# Nanobody design against a bacterial glycosyltransferase

The target, a bacterial glycosyltransferase (possibly just one domain): KYIGILSRFQKRPFLKVFDYMVLLSGPEPQRSLLEDILLKSFRNTTQKVLFVRGIFSEEELENNNPNISIKNLLLGADLEEALNSSEVIISRPGYTTLMDLAKLQKKAFFIPTPGQPEQKYLAKRLQKQEMAPFCQQEEFAIQKLEKLKEYPALQDTGFGFDRSSLFGLFEGK

The starting nanobody, numbered sequentially along its chain: QVQLVESGGALVQPGGSLRLSCAASGFAVSKYSTRWYRQAPGKEREWVAGMLRITGDTSYEDSVKGRFTISRDDARNTVYLQMNSLKPEDTAVYYCNVYRSDDYWGQGTQVTVSS

All structures and binding effects here are computed rather than measured, and may be mistaken.

## Step 1

Q: What does the CDR3 swap p.Tyr99Lys do to the starting nanobody?

A: It is predicted to weaken binding. Tyr99 hydrogen-bonds to the target's Arg12 and lies against Arg12 and Phe14, whereas the variant cannot be placed reliably. Losing the ring and bringing a positive charge near arginine may both hurt in these surroundings. The starting design remains the incumbent.

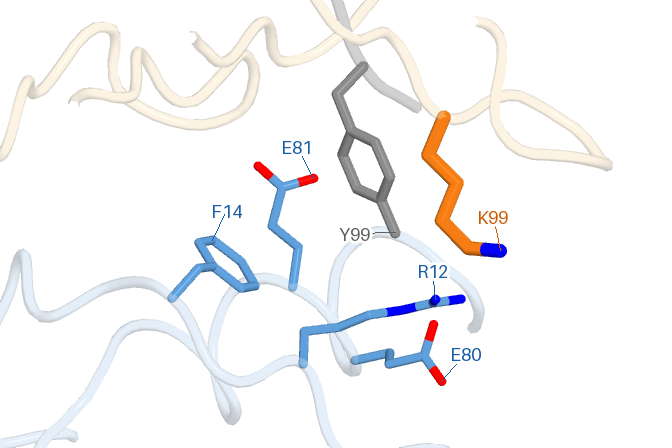
The p.Tyr99Lys swap near target Arg12 and Phe14, with the old side chain gray, the new one orange and target residues blue. Throughout, dashed lines are the polar contacts of just the one model drawn; only those that persist from model to model count as bonds in the text.

## Step 2

Q: How does p.Ala28Thr/p.Asp57Ala, in CDR1 and CDR2, fare?

A: The variant is less likely to bind, by the model, and is dropped, its position uncertain. Ala28 has no lasting contact. Asp57, however, forms a salt bridge with the target's Lys48, hydrogen-bonds to Ser69 and touches Val17 and Phe18. Alanine can make neither polar bond, so it is the likelier culprit, though untested alone.

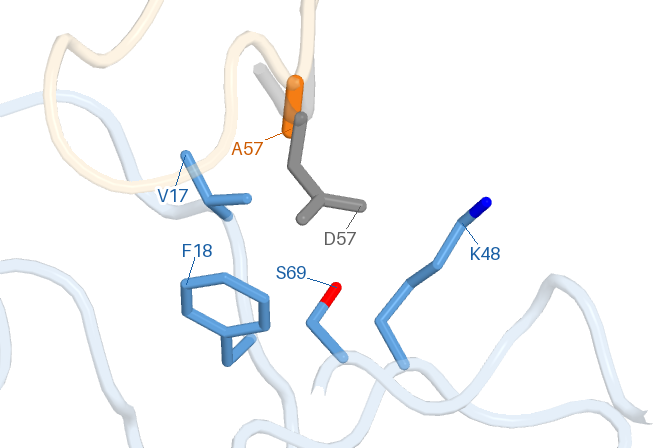
The p.Asp57Ala swap beside target Val17, Phe18, Lys48 and Ser69.

## Step 3

Q: What follows from p.Ser101Gln in CDR3?

A: Predicted binding is about unchanged, and the incumbent stays. Serine and glutamine both merely graze the target's Arg12. The binder's neighbouring Arg100 gains a salt bridge to target Asp78, without evident benefit.

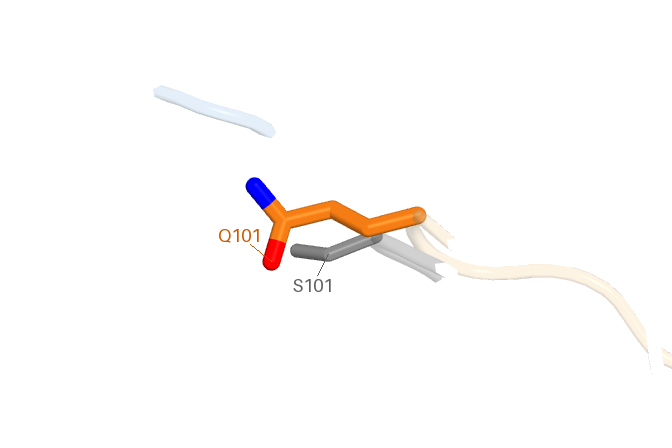
The p.Ser101Gln swap, with no target residue close enough to draw.

## Step 4

Q: What happens with p.Leu52Gln in CDR2?

A: Glutamine is predicted to weaken binding and is discarded. Leu52 nestles against the target's Val17, Phe18, Glu81 and Ser85, while the variant has no dependable placement. A polar amide probably suits the greasy valine and phenylalanine less well than leucine does.

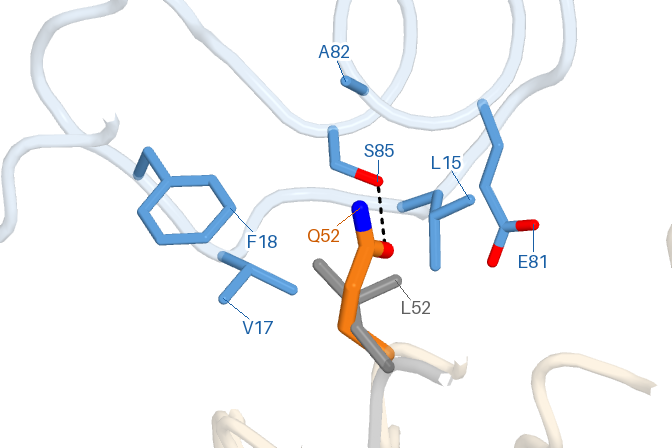
The p.Leu52Gln swap among target Val17, Phe18, Glu81 and Ser85.

## Step 5

Q: How does the CDR3 swap p.Arg100His compare with the incumbent?

A: It is predicted to strengthen binding, and the variant becomes the incumbent. Arg100 has no persistent partner, but histidine rests on the target's helical Ala77. Its compact ring may settle there more readily than a long, flexible chain. Meanwhile, binder Tyr99 gains a hydrogen bond to Glu80, and binder Asp57 stops leaning on Lys48 but keeps their salt bridge.

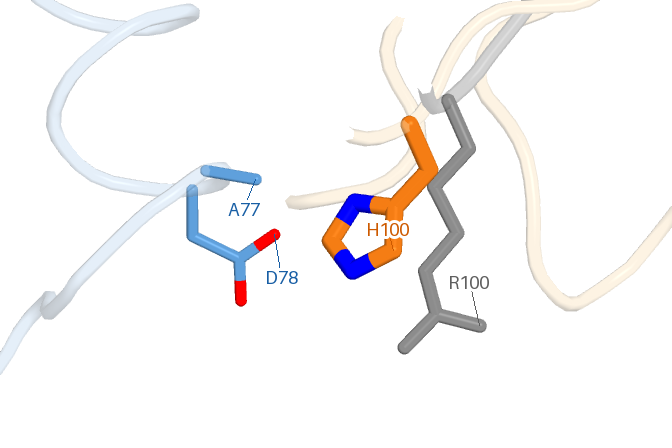
The p.Arg100His swap next to target Ala77 and Asp78.

## Step 6

Q: What comes of p.Ile54Met/p.Asp57Asn/p.Tyr99Lys, across CDR2 and CDR3?

A: This variant is far less likely to bind, by the model, and is rejected. Ile54 sits against the target's Leu74, Asp78 and Ala82, with a backbone hydrogen bond to Lys71. Methionine changes that shape, asparagine removes the charge that pairs with Lys48, and lysine removes the ring facing Arg12 and Phe14. No convincing complex emerges, and the blame cannot be divided.

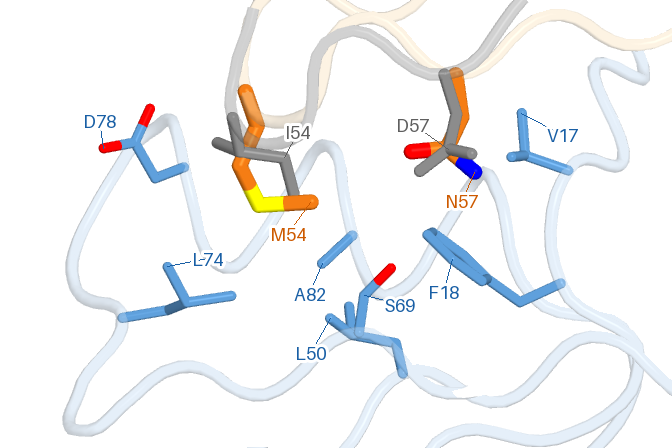
The p.Ile54Met/p.Asp57Asn swaps near target Val17, Phe18, Leu74, Asp78 and Ala82.

## Step 7

Q: What about p.Ser33Lys/p.Asp57Ile/p.Ser101Gln, one swap in each CDR?

A: The trio is predicted to weaken binding greatly, so the incumbent holds. Ser33 hydrogen-bonds to the target's Glu81, where lysine may be too long despite its complementary charge. Isoleucine cannot replace Asp57's salt bridge to Lys48. Gln101 made little difference in step 3, which casts suspicion on the other two, but the model finds no trustworthy arrangement to inspect.

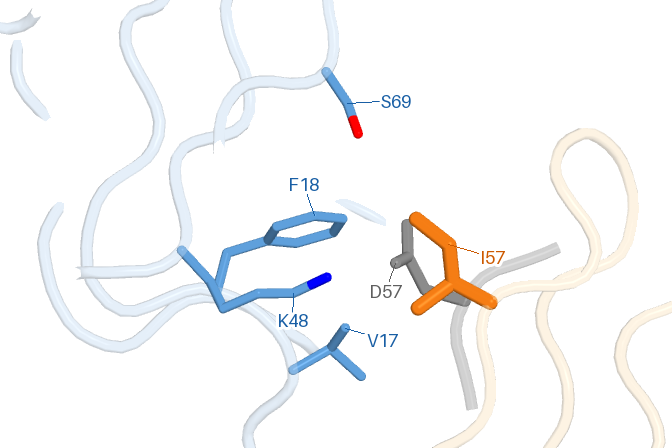
The p.Asp57Ile swap, laid onto the earlier design's pose, near target Val17, Phe18 and Lys48.

## Step 8

Q: What is the effect of p.Thr34Ser/p.Arg35Tyr/p.Tyr99Lys, in CDR1 and CDR3?

A: The combination is more likely to bind, by the model, and all three swaps are carried forward. Neither residue at 34 holds a steady contact. Arg35 lies against the target's Phe14, whereas Tyr35 meets Leu15 and hydrogen-bonds to Glu81. Lys99 still touches Arg12 but gives up tyrosine's hydrogen bonds to Arg12 and Glu80 and its contact with Phe14 and Glu81.

Why is the swap from step 1 now tolerated? Perhaps removing Arg35 relieves crowding of positive charge near Arg12, or Tyr35 supplies a replacement ring. No variant isolates the cause.

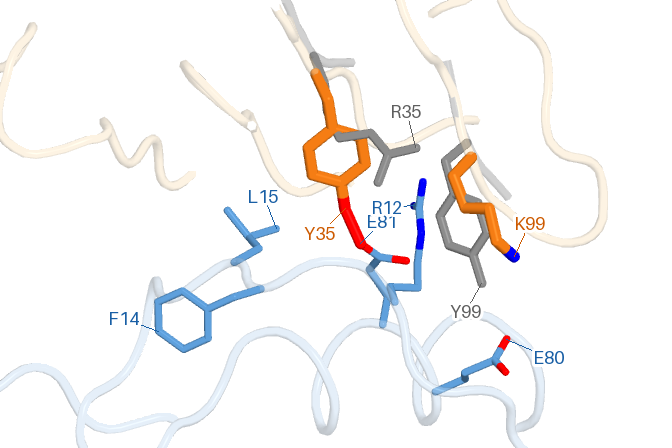
The p.Arg35Tyr/p.Tyr99Lys swaps near target Arg12, Phe14, Leu15, Glu80 and Glu81.

## Step 9

Q: How does p.Tyr35Gln/p.Arg53Gln/p.His100Asn, spanning all three CDRs, perform?

A: It is predicted to weaken binding sharply and is set aside. Gln35 keeps contact with the target's Leu15 but loses the hydrogen bond to Glu81. Gln53 has a backbone hydrogen bond to Glu81 in place of arginine's salt bridge to Asp78. Asn100 loses histidine's contact with Ala77 and its hydrogen bond to Asp78.

Elsewhere, binder Ile54 trades Leu74 for Glu81, Asp57 bonds to Ser69, and Lys99 reaches Phe14. These gains apparently cannot offset the loosened hold on the acidic helix.

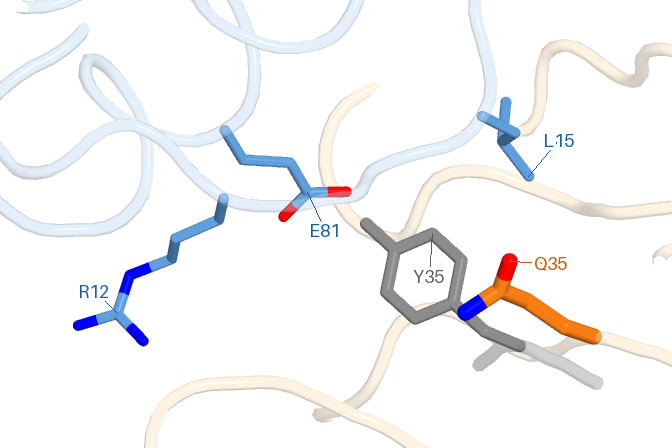
The p.Tyr35Gln swap beside target Arg12, Leu15 and Glu81.

## Step 10

Q: What results from p.Tyr35Val/p.Ile54Trp/p.Ser59Tyr, in CDR1 and CDR2?

A: By the model, the variant is much less likely to bind, and it goes no further. Valine cannot make Tyr35's hydrogen bond to the target's Glu81. Tryptophan may overfill Ile54's space by Leu74 and Ala82, and tyrosine may crowd the spot where Ser59 bonds to the Lys16 backbone. With the complex unresolved, these remain guesses.

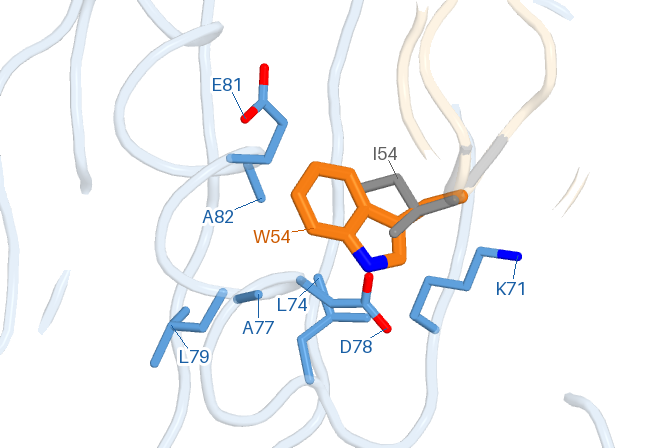
The p.Ile54Trp swap, laid onto the earlier design's pose, near target Leu74, Asp78 and Ala82.

## Step 11

Q: Where does p.Leu52His/p.Asp57Glu/p.His100Met, in CDR2 and CDR3, leave the design?

A: It ends up far less likely to bind, by the model, so the incumbent remains. Histidine puts a polar ring where Leu52 meets the target's Val17 and Phe18, echoing step 4. Glu57 preserves the charge that pairs with Lys48 but lengthens its reach. Methionine cannot reproduce His100's hydrogen bond to Asp78. The variant docks too uncertainly to show which change matters most.

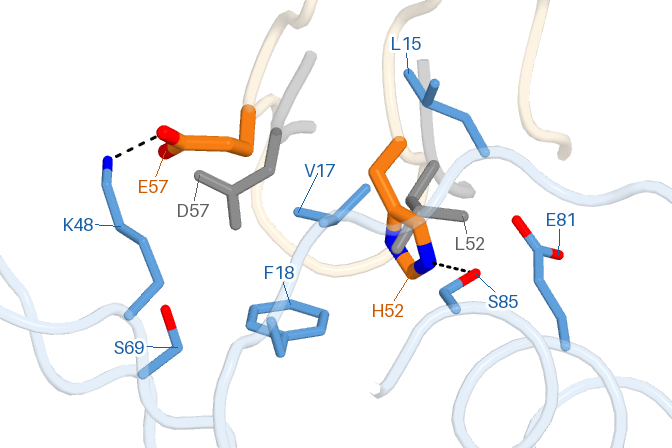
The p.Leu52His/p.Asp57Glu swaps near target Val17, Phe18, Lys48 and Glu81.

## Step 12

Q: What does p.Tyr35Asp/p.Ile54Met/p.Ser101Trp, again touching every CDR, produce?

A: The swaps are predicted to weaken binding severely, and none is kept. Aspartate brings a negative charge where Tyr35 bonds to the target's Glu81, possibly repelling it. Methionine reshapes Ile54's contact with Leu74 and Ala82, and tryptophan adds bulk where Ser101 only brushes Ala77. No credible binding geometry is available to separate these effects.

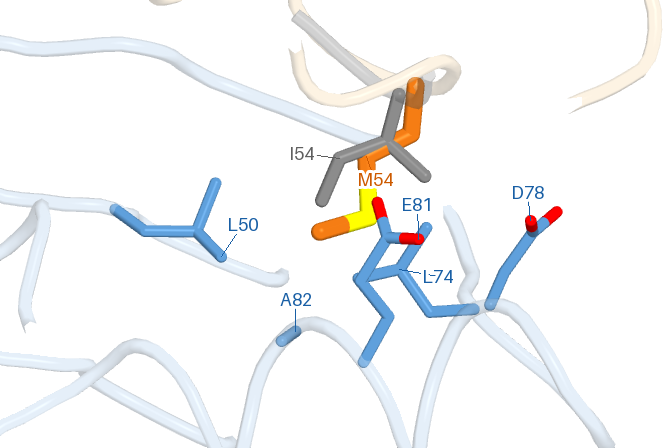
The p.Ile54Met swap among target Leu74, Asp78, Glu81 and Ala82.

## Step 13

Q: What difference does p.Asp103Glu in CDR3 make?

A: Glutamate is predicted to strengthen binding and joins the incumbent. Asp103 hardly reaches the target's Arg12, while Glu103 forms a salt bridge with it. The extra methylene probably brings the same charge within range.

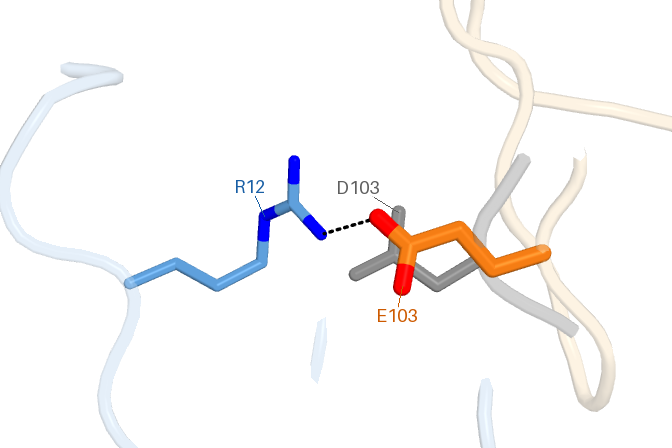
The p.Asp103Glu swap with target Arg12.

## Step 14

Q: How does p.Tyr35Thr/p.Ser59Thr, in CDR1 and CDR2, turn out?

A: The pair makes the nanobody more likely to bind, by the model, and both swaps are retained. Thr59 keeps serine's hydrogen bond to the target's Lys16 backbone and adds contact with Leu15 and Val17, plausibly through its methyl group. Tyr35, by now resting on Arg12 and Leu15, gives way to a threonine that only skims Arg12 and Phe14.

Hydrogen bonds from binder Ser33 to Glu81 and binder Tyr37 to Arg12 also disappear. Thr59 offers the clearer explanation for the gain, but neither swap is tested alone.

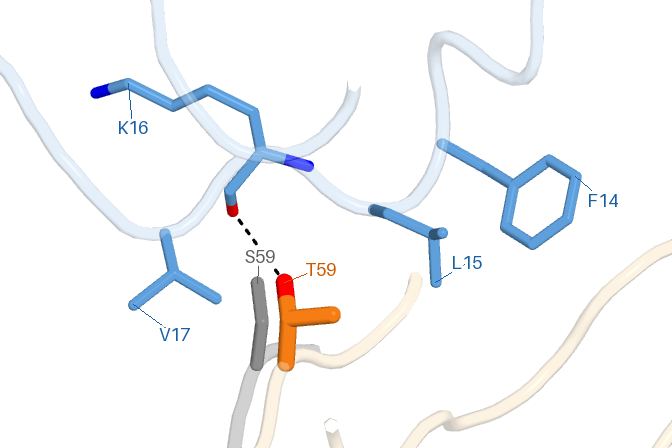
The p.Ser59Thr swap beside target Leu15, Lys16 and Val17.

## Step 15

Q: What happens when CDR2 takes p.Ile54Asn?

A: The variant is about as likely to bind, by the model, and the incumbent stays. Asparagine preserves the backbone hydrogen bonds to the target's Lys71 and Glu81 and still touches Leu74, Asp78 and Glu81. It adds hydrogen bonds to Glu81 and the Asp78 backbone but loses Ala82, while binder Leu52 loses Phe18. The polar gains seem to balance the lost packing.

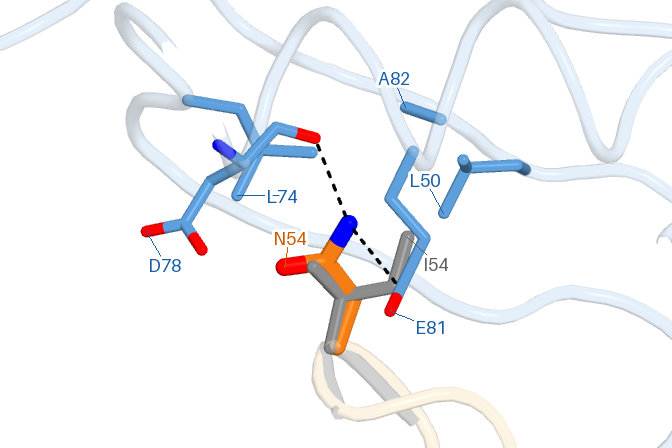
The p.Ile54Asn swap among target Leu74, Asp78, Glu81 and Ala82.

## What this target wants

The best design is the incumbent from step 14, carrying p.Thr34Ser/p.Arg35Thr/p.Ser59Thr/p.Tyr99Lys/p.Arg100His/p.Asp103Glu. By the model, it is far more likely to bind than the starting nanobody, and its interface is predicted with confidence.

Its sequence: QVQLVESGGALVQPGGSLRLSCAASGFAVSKYSSTWYRQAPGKEREWVAGMLRITGDTTYEDSVKGRFTISRDDARNTVYLQMNSLKPEDTAVYYCNVKHSDEYWGQGTQVTVSS

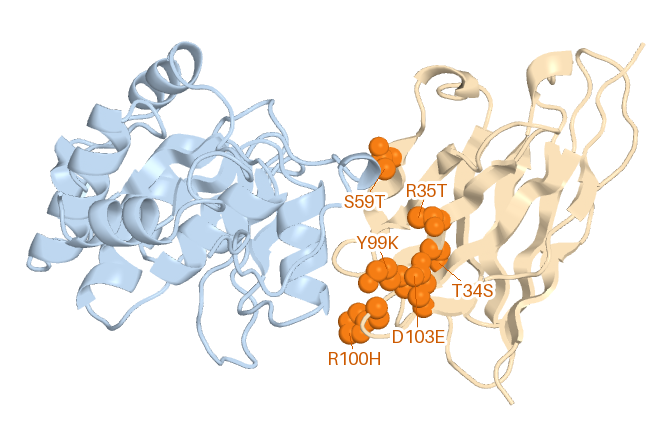
The final complex, with the target pale blue, the binder pale orange and side chains that differ from the start as orange spheres.

CDR2 carries most of the interface. The predictions favor hydrophobic leucine at binder position 52, against the target's Leu15, Val17 and Phe18, and threonine at 59, combining packing with a bond to the Lys16 backbone. They favor keeping the charge pairs of binder Arg53 with Asp78 and binder Asp57 with Lys48, although neither is tested alone. Position 54 accepts isoleucine or asparagine, so size may matter more there than polarity.

Outside CDR2, framework Trp47 covers target Phe14, and the predictions favor histidine at 100, against Ala77 and Asp78. They also favor glutamate at 103, though its salt bridge to Arg12 is not among the final model's contacts. Position 35 can do without a large side chain, while Lys99, which puts like charge beside Arg12, appears to be tolerated only in context.

The predictions argue against polar residues at 52 and, more tentatively because the swaps come in groups, against replacing Asp57, stripping Asp78 of its partners, or adding length or bulk at 33, 54 and 59.